The binder, an antibody Fv, covers a largely helical face of acyl carrier protein, where a strip of hydrophobic side chains runs between acidic ones. The effects on binding described here may be plausible, but they and the structures behind them are computed, not measured.

Target sequence: MDIFEKVKQIIVDQLGVDEEEVTMETSFEDLNADSLDIVELIMALEEEFELEIPDEDAEKITTVADAVEYIKNRV

Starting binder: VH: EVQLVESGGGLVQPGGSLRLSCAASGFTARYYLDTWVRQAPGKGLEWVSYILNLYGLKYYADSVKGRFTISRDNSKNTLYLQMNSLRAEDTAVYYCARLEFLSRRNRKEVWGQGTLVTVSS VL: DIQMTQSPSSLSASVGDRVTITCQASQDNIKRINWYQQKPGKAPKLLIYDISNLQTGVPSRFSGSGSGTDFTFTISSLQPEDIATYYCQQISNNIMTFGQGTKVEIK

Modelled complex:
Amino acid sequence: MDIFEKVKQIIVDQLGVDEEEVTMETSFEDLNADSLDIVELIMALEEEFELEIPDEDAEKITTVADAVEYIKNRV
Amino acid sequence: EVQLVESGGGLVQPGGSLRLSCAASGFTARYYLDTWVRQAPGKGLEWVSYILNLYGLKYYADSVKGRFTISRDNSKNTLYLQMNSLRAEDTAVYYCARLEFLSRRNRKEVWGQGTLVTVSS
Amino acid sequence: DIQMTQSPSSLSASVGDRVTITCQASQDNIKRINWYQQKPGKAPKLLIYDISNLQTGVPSRFSGSGSGTDFTFTISSLQPEDIATYYCQQISNNIMTFGQGTKVEIK
Repeated sequence: MDIFEKVKQIIVDQLGVDEEEVTMETSFEDLNADSLDIVELIMALEEEFELEIPDEDAEKITTVADAVEYIKNRV
Repeated sequence: EVQLVESGGGLVQPGGSLRLSCAASGFTARYYLDTWVRQAPGKGLEWVSYILNLYGLKYYADSVKGRFTISRDNSKNTLYLQMNSLRAEDTAVYYCARLEFLSRRNRKEVWGQGTLVTVSS
Repeated sequence: DIQMTQSPSSLSASVGDRVTITCQASQDNIKRINWYQQKPGKAPKLLIYDISNLQTGVPSRFSGSGSGTDFTFTISSLQPEDIATYYCQQISNNIMTFGQGTKVEIK
């Protein structure tokens, strides 16, 4: 169970993008995510990894790497 | 049990200002967006503005940009719309609405009953 | 700005008829289309969110579908209580746009 692969699948499902568009360096802006897309993504990450992400932490998650590193430090 | 109640509507002269309030109660979702939507007499719905509680991001229709400001006071659970430089075409019933994100694919939306703003000389 | 062109502007149908209302967006790649019902003197009520998801408590005779620029709202069997004006709404790039509305009446 690779955290990056789980995060990538969530992004693909939520944003409807191709898997090859999603790398550790990819930003959510690069994927044309709007503010509502980001809320849905944060909620999906909370559900998958059984976390609560405080608003101040969610505001700092802007790239795939940000999400992966946040989760790695808390699972 | 969830409720939104608008207030602050009234008669105002062109160029005047007015502040609308929308008091919220009974809501529990961590993520939500609050919206102002207006409806001129006999006309359709027109989006005015929304504020997303995550990031505090604010967005406006072009017709009100620079004149209207959306805000929220979390200690009072109250949404505001500050309306400046009012024009006759701003005459409408103003509704507030809250869209709650209950899960990633589950939404619930509640509307207030509206408050009338009349801009007339 | 994305414009939403709703058709028809009004319609009359008999109880039990299938009613179809369409919205066409001026740009493609629309992700979120909502459908609202508004009865005279009342606030709008959300019926369908995100193209096809039925809001809890809304009768199953209401449905939504579509993709690209073309979106459809359907009442499978019109009931007397469905007399209302119906609006589509798109949400894209942090901007919301309503269609102009469709008034539904019973013959």

Binder residues carry the prefix H: or L: for the heavy or light chain and are numbered sequentially along each chain, not by an antibody scheme. Target residues have no prefix. Each mutant is built on the current lead, initially the starting binder, and its mutations are kept only if it improves on that lead.

The first mutant combines H:R30->K in CDR-H1 with H:L57->P in CDR-H2. The arginine forms a salt bridge with E46 and a hydrogen bond to the I53 backbone, while the leucine only grazes S35. The pair is predicted to be beneficial and becomes the current lead. Lysine keeps the salt bridge without the backbone bond, and proline remains peripheral. H:Y31 trades its own bond to I53 for one to E46, and H:Y59 settles against S35, so the gain may come from neighbouring residues adjusting.

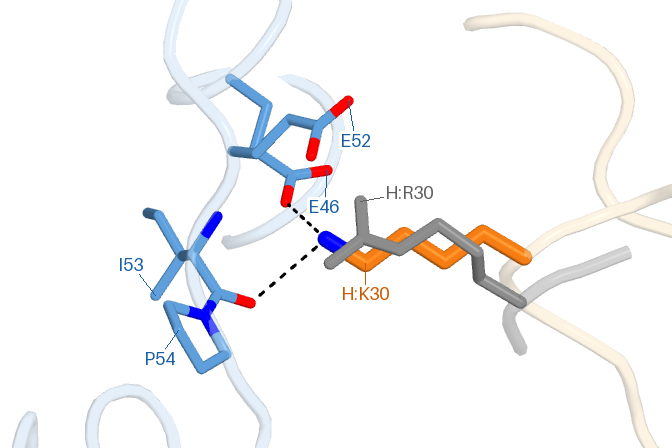
H:R30->K near E46, E52, I53 and P54, with the old side chain in gray, the new one in orange and target residues in blue. Each close-up shows one of several predicted models, with close polar atoms joined by dashes; the text goes by what most predictions agree on, which may be fewer bonds.

H:K30->N and H:L33->R alter the CDR-H1 residues that pair with E46 and rest against L36, respectively. The result is a large predicted loss. Asparagine makes no lasting contact, while arginine still lies against L36. Giving up a salt bridge and placing a charge beside a hydrophobic side chain could both be costly.

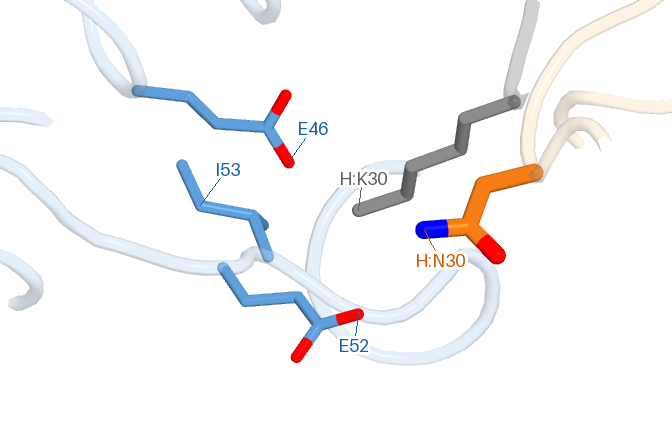
H:K30->N beside E46, E52 and I53.

In CDR-H2, H:Y55->R and H:Y59->Q replace tyrosines that lean on E59 and S35. Predicted binding is weaker. Arginine lies along E56 and E59 without forming a salt bridge, glutamine leaves S35, and L:N94 loses a hydrogen bond to that serine. Poorer coverage of S35 is a plausible cause.

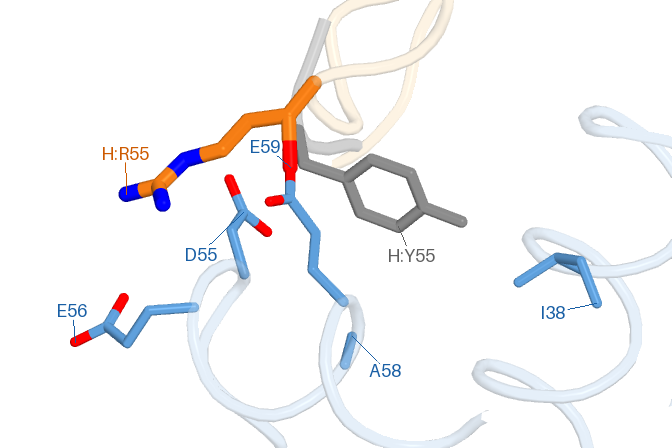
H:Y55->R among I38, D55, E56, A58 and E59.

H:N53->R in CDR-H2 comes with L:S92->Y in CDR-L3, at positions that only skim D55 and D34. This mutant is expected to reduce affinity. Arginine gains a salt bridge to D55, but tyrosine finds no partner and L:K31 loses its bond to the N32 backbone. The contacts do not clearly explain the loss, though they show that a new charge pair is no guarantee of improvement.

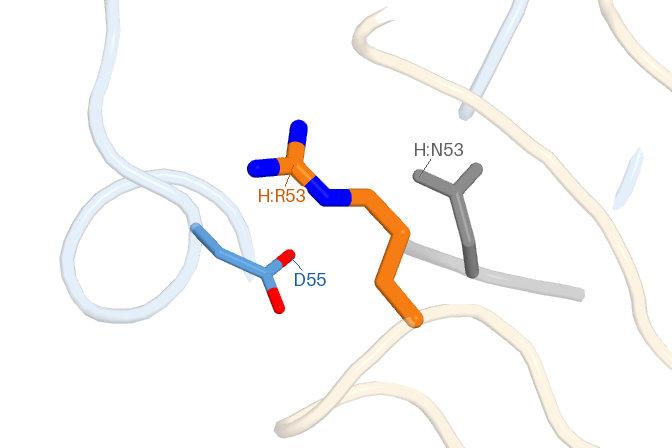
H:N53->R next to D55.

The next mutations are H:Y55->V and L:N94->T. The tyrosine touches E59, and the asparagine, in CDR-L3, hydrogen-bonds to both the side chain and backbone of S35. Together they are predicted to be deleterious. Valine still reaches E59, but threonine disengages, and the contacts of H:L33 with L36 and H:Y59 with S35 disappear. The shorter, branched threonine probably cannot reproduce the bonding geometry of the amide.

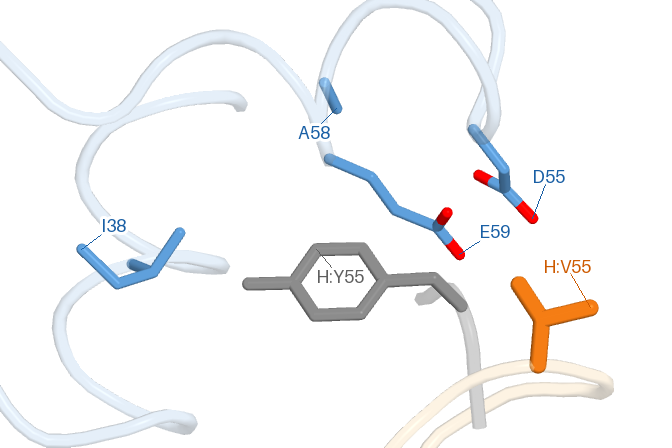
H:Y55->V with I38, D55, A58 and E59.

H:Y50->S and H:Y55->I exchange CDR-H2 tyrosines that hydrogen-bond to S35 and contact E59, respectively. A predicted loss follows. Serine falls short of the target, and isoleucine shifts to I38. Although H:Y59 picks up a bond to S35, L:N94 loses its hold on the backbone there and H:L33 leaves L36, suggesting that the large ring at H:50 helps organize this region.

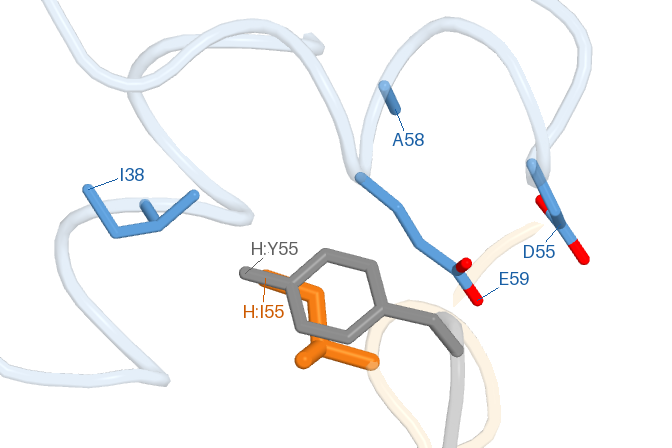
H:Y55->I near I38, D55, A58 and E59.

H:Y31->P is paired with L:N94->R. The CDR-H1 tyrosine covers V39, M43 and E46 and hydrogen-bonds to that glutamate, while the asparagine holds S35. Predicted binding is much weaker. Proline retains V39 and M43 but not E46, H:K30 loses its salt bridge, and the new arginine engages nothing. Releasing E46 and S35 together probably accounts for the size of the loss.

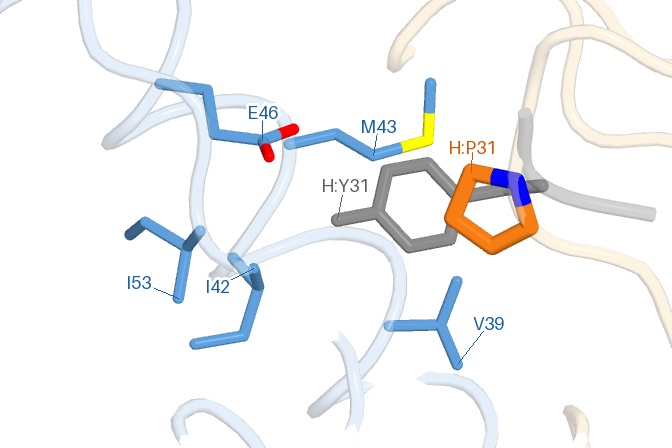
H:Y31->P facing V39, I42, M43, E46 and I53.

Within CDR-H2, H:L52->I changes a residue lying against S35 and V39, and H:Y59->W enlarges the ring beside S35. The combination is predicted to be neutral and is not kept. Isoleucine adds contact with L36 as H:L33 loses it, and tryptophan hydrogen-bonds to S35. Preserving aliphatic and aromatic character seems to leave this patch about equally well covered.

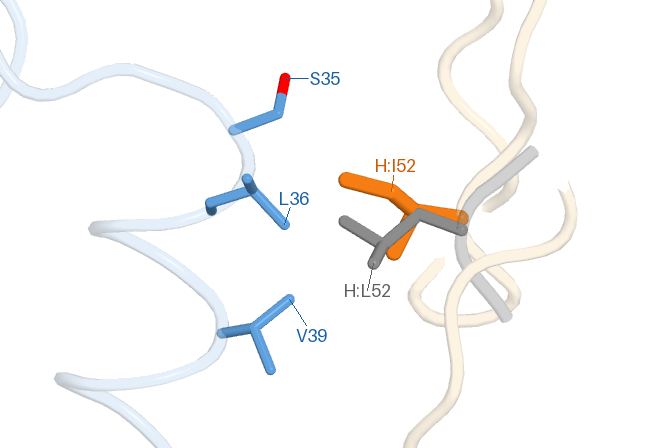
H:L52->I against S35, L36 and V39.

L:R32->Y and L:S92->F put aromatic rings in the light chain. The CDR-L1 arginine forms salt bridges with D34 and D37 and touches L36, whereas the serine hardly reaches D34. Predicted binding is essentially unchanged. Tyrosine lies against L36 and D37 and hydrogen-bonds to Q14 and D37, while phenylalanine makes no persistent contact. These interactions, with relief of an unfavourable approach between L:D50 and E40, may offset the lost salt bridges.

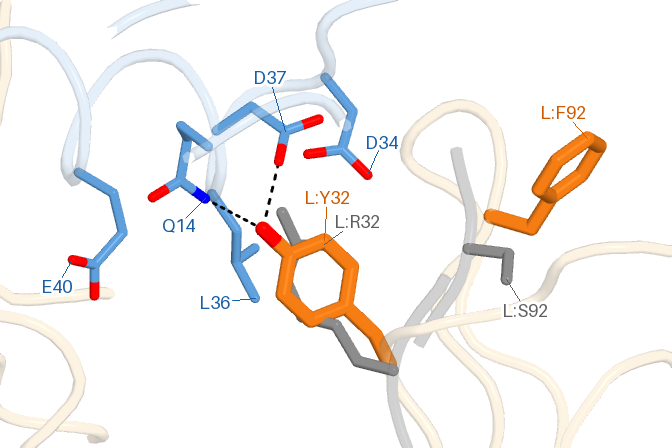
L:R32->Y and L:S92->F with Q14, D34, L36, D37 and E40.

H:Y59->Q and L:N94->H both concern S35, which the tyrosine rests against and the asparagine hydrogen-bonds. The model predicts a loss of affinity. Glutamine loses contact and histidine only brushes the serine. Both can form hydrogen bonds in principle, so the difficulty is probably one of shape and placement.

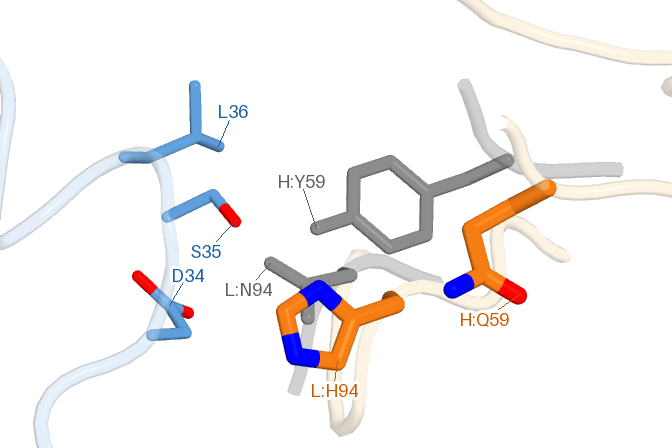
L:N94->H and H:Y59->Q around D34, S35 and L36.

H:P57->Y replaces the proline at the fringe of S35, and L:R32->T the arginine spanning D34, L36 and D37. The mutant is predicted to be deleterious. Tyrosine gains contact with S35, but threonine no longer engages the target. Unlike the tyrosine tried at L:32, it offers nothing in place of the salt bridges, which suggests that this position needs reach.

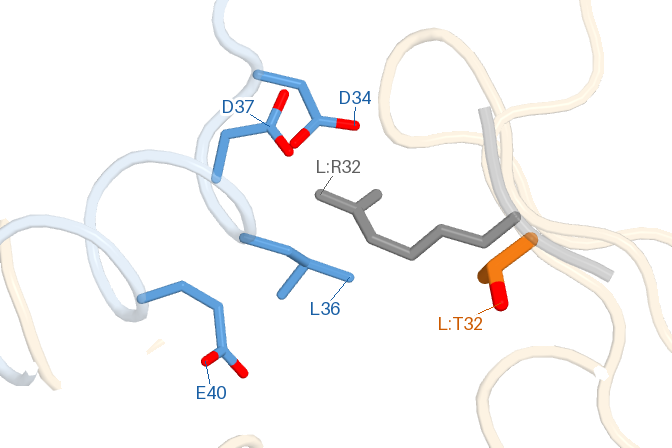
L:R32->T near D34, L36, D37 and E40.

H:R104->G in CDR-H3 is combined with L:I91->N in CDR-L3. The arginine touches A44 and bonds through its backbone to E47, and the isoleucine is marginally in contact with L36. Predicted binding is stronger, making this the current lead. Glycine has no lasting contact and asparagine stays marginal, but H:Y50 and H:F101 close onto L36 and H:R105 hydrogen-bonds to Q14. The benefit appears indirect, perhaps from the loops seating better, and cannot be assigned to either mutation alone.

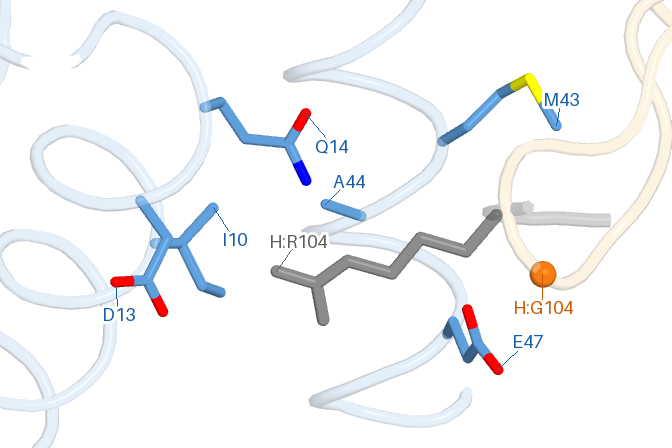
H:R104->G with I10, D13, Q14, M43, A44 and E47.

H:K30->R restores the original residue at the E46 salt bridge, while H:L52->I again changes the leucine against S35 and V39. The predicted effect is neutral, so the lead stands. Arginine pairs with both E46 and E52 and bonds to the I53 backbone, and isoleucine trades V39 for L36. H:L54 also moves off I38, possibly cancelling any gain. Either basic residue appears to serve at H:30.

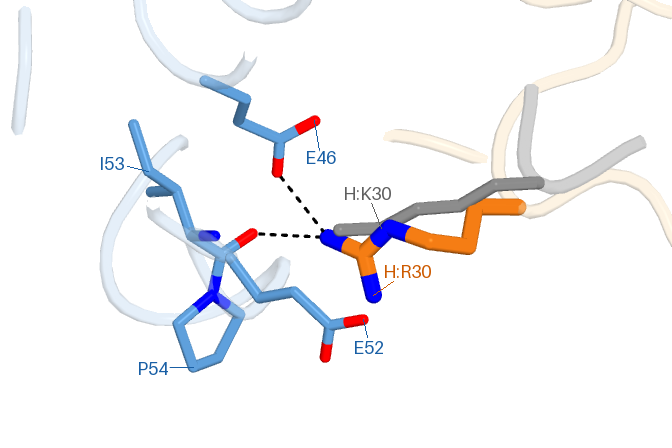
H:K30->R among E46, E52, I53 and P54.

H:Y55->G removes a ring that now touches A58 and E59, at a residue whose backbone bonds to D55. It comes with H:R107->K at the CDR-H3 salt bridge to E40. Little change in affinity is predicted. Lysine keeps the bridge, glycine bonds through its backbone to E59, and H:Y31 exchanges E46 for I42. The H:55 ring thus seems dispensable here, hinting that the earlier losses involving this position owe something to the accompanying mutations.

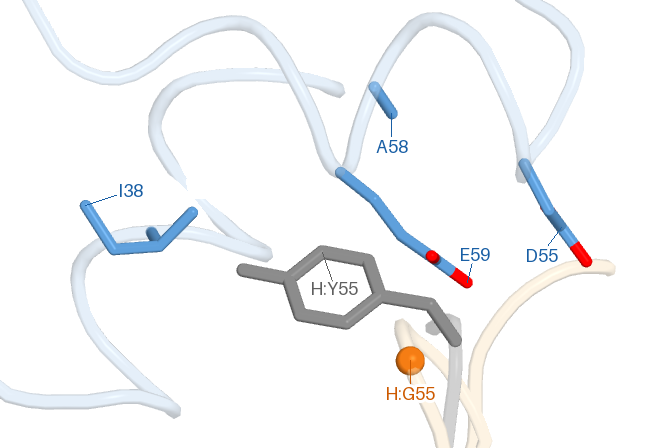
H:Y55->G beside I38, D55, A58 and E59.

H:Y31->F deletes the hydroxyl that bonds to E46, and H:L54->K replaces a CDR-H2 leucine resting on I38 and V39. This pair is expected to reduce affinity. Phenylalanine keeps V39 and M43 but loses E46, while lysine leaves the hydrophobic strip for a salt bridge with D55. Since H:Y31 also lets go of E46 in the preceding neutral mutant, the lost leucine contacts may matter more.

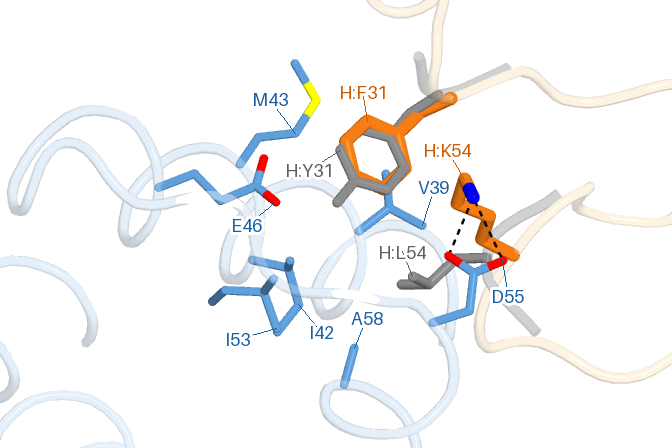
H:Y31->F and H:L54->K with V39, I42, M43, E46, I53, D55 and A58.

H:R105->Q and L:N94->R change the CDR-H3 residue bonded to Q14 and the asparagine bonded to S35. Predicted binding weakens. Glutamine preserves the Q14 bond, but arginine again finds no partner, and H:L33 and H:Y59 slip from L36 and S35. Disruption around S35 is the likelier explanation, although H:105 also loses its charge.

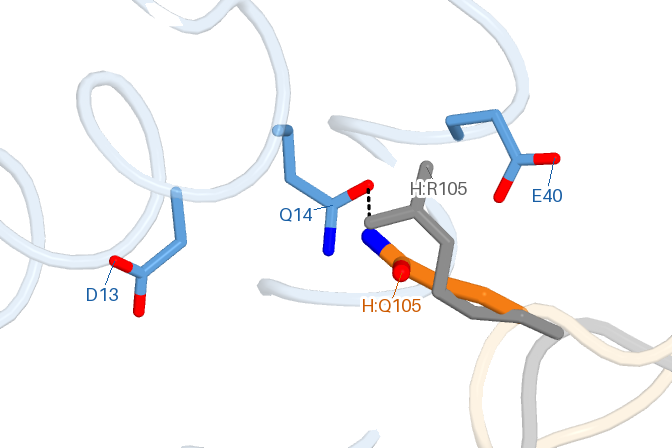
H:R105->Q near D13, Q14 and E40.

H:R105->T and L:N94->Y revisit the same partners of Q14 and S35. The outcome is a predicted loss. Threonine gives up Q14, while tyrosine lies against D34 and S35 without the hydrogen bonds of asparagine, and H:L33 leaves L36. New bonds from H:Y59 to S35 and L:K31 to D34 apparently do not compensate.

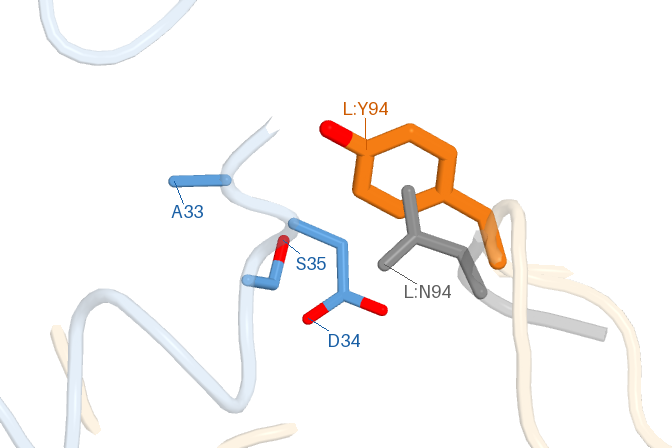
L:N94->Y alongside A33, D34 and S35.

H:L33->M changes the CDR-H1 leucine against L36, and H:N53->S shortens the CDR-H2 residue at the edge of D55. These mutations are expected to enhance affinity and are carried forward. Methionine keeps L36 and serine stays peripheral, while H:Y31 and H:L54 both reach I42 and H:L52 leaves V39. A flexible nonpolar side chain and a smaller polar one may let the loops fit the strip more closely, though their contributions cannot be separated.

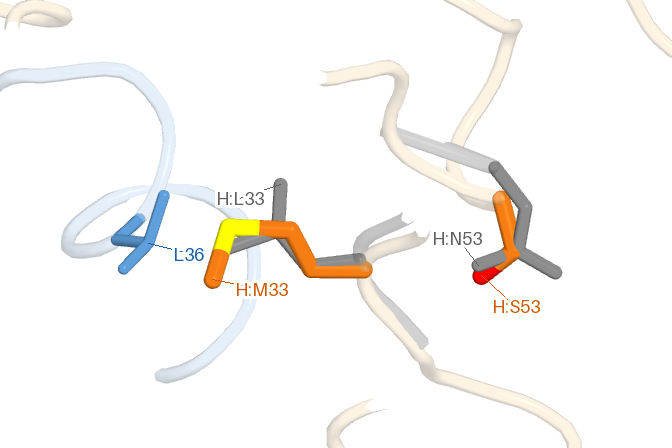
H:L33->M and H:N53->S, shown with L36.

This mutant is the best design overall, with much stronger predicted binding than the starting binder. It carries H:R30->K, H:L33->M, H:N53->S, H:L57->P, H:R104->G and L:I91->N.

Final binder: VH: EVQLVESGGGLVQPGGSLRLSCAASGFTAKYYMDTWVRQAPGKGLEWVSYILSLYGPKYYADSVKGRFTISRDNSKNTLYLQMNSLRAEDTAVYYCARLEFLSGRNRKEVWGQGTLVTVSS VL: DIQMTQSPSSLSASVGDRVTITCQASQDNIKRINWYQQKPGKAPKLLIYDISNLQTGVPSRFSGSGSGTDFTFTISSLQPEDIATYYCQQNSNNIMTFGQGTKVEIK

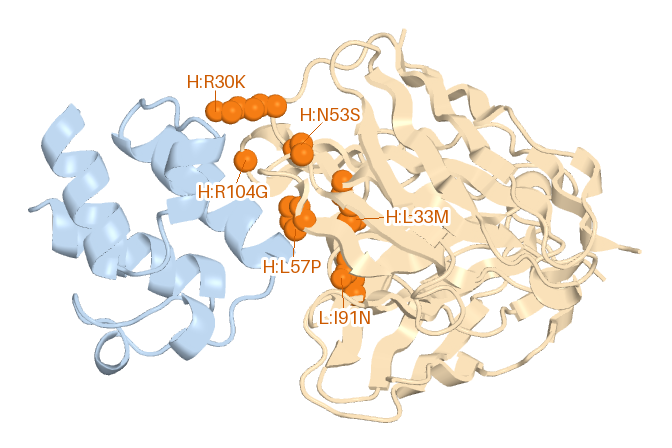
The final complex, with the target in pale blue, the binder in pale orange and side chains that differ from the start as orange spheres.

The predictions favor a binder that covers L36, I38, V39, I42 and M43 with hydrophobic side chains: methionine at H:33, leucine or isoleucine at H:52, leucine at H:54, and aromatic rings at H:31 and H:101. At S35 they favor precisely placed polar groups, with asparagine at L:94, tyrosine at H:50 and an aromatic residue at H:59. Every mutant that replaces L:N94 has weaker predicted binding, although each also carries another mutation.

Around the acidic rim, the modelled interface is served by lysine or arginine at H:30 for E46 and at H:107 for E40, by L:K31 for D37, and by a long side chain at L:32, arginine or tyrosine, for the region around D37. Small residues suit H:53 and H:104 in the combinations tried. The predictions argue against putting charges at the hydrophobic positions H:33 and H:54, shortening H:30 or L:32, placing proline at H:31, or pursuing a salt bridge to D55 at the expense of the fit around S35 and the hydrophobic strip.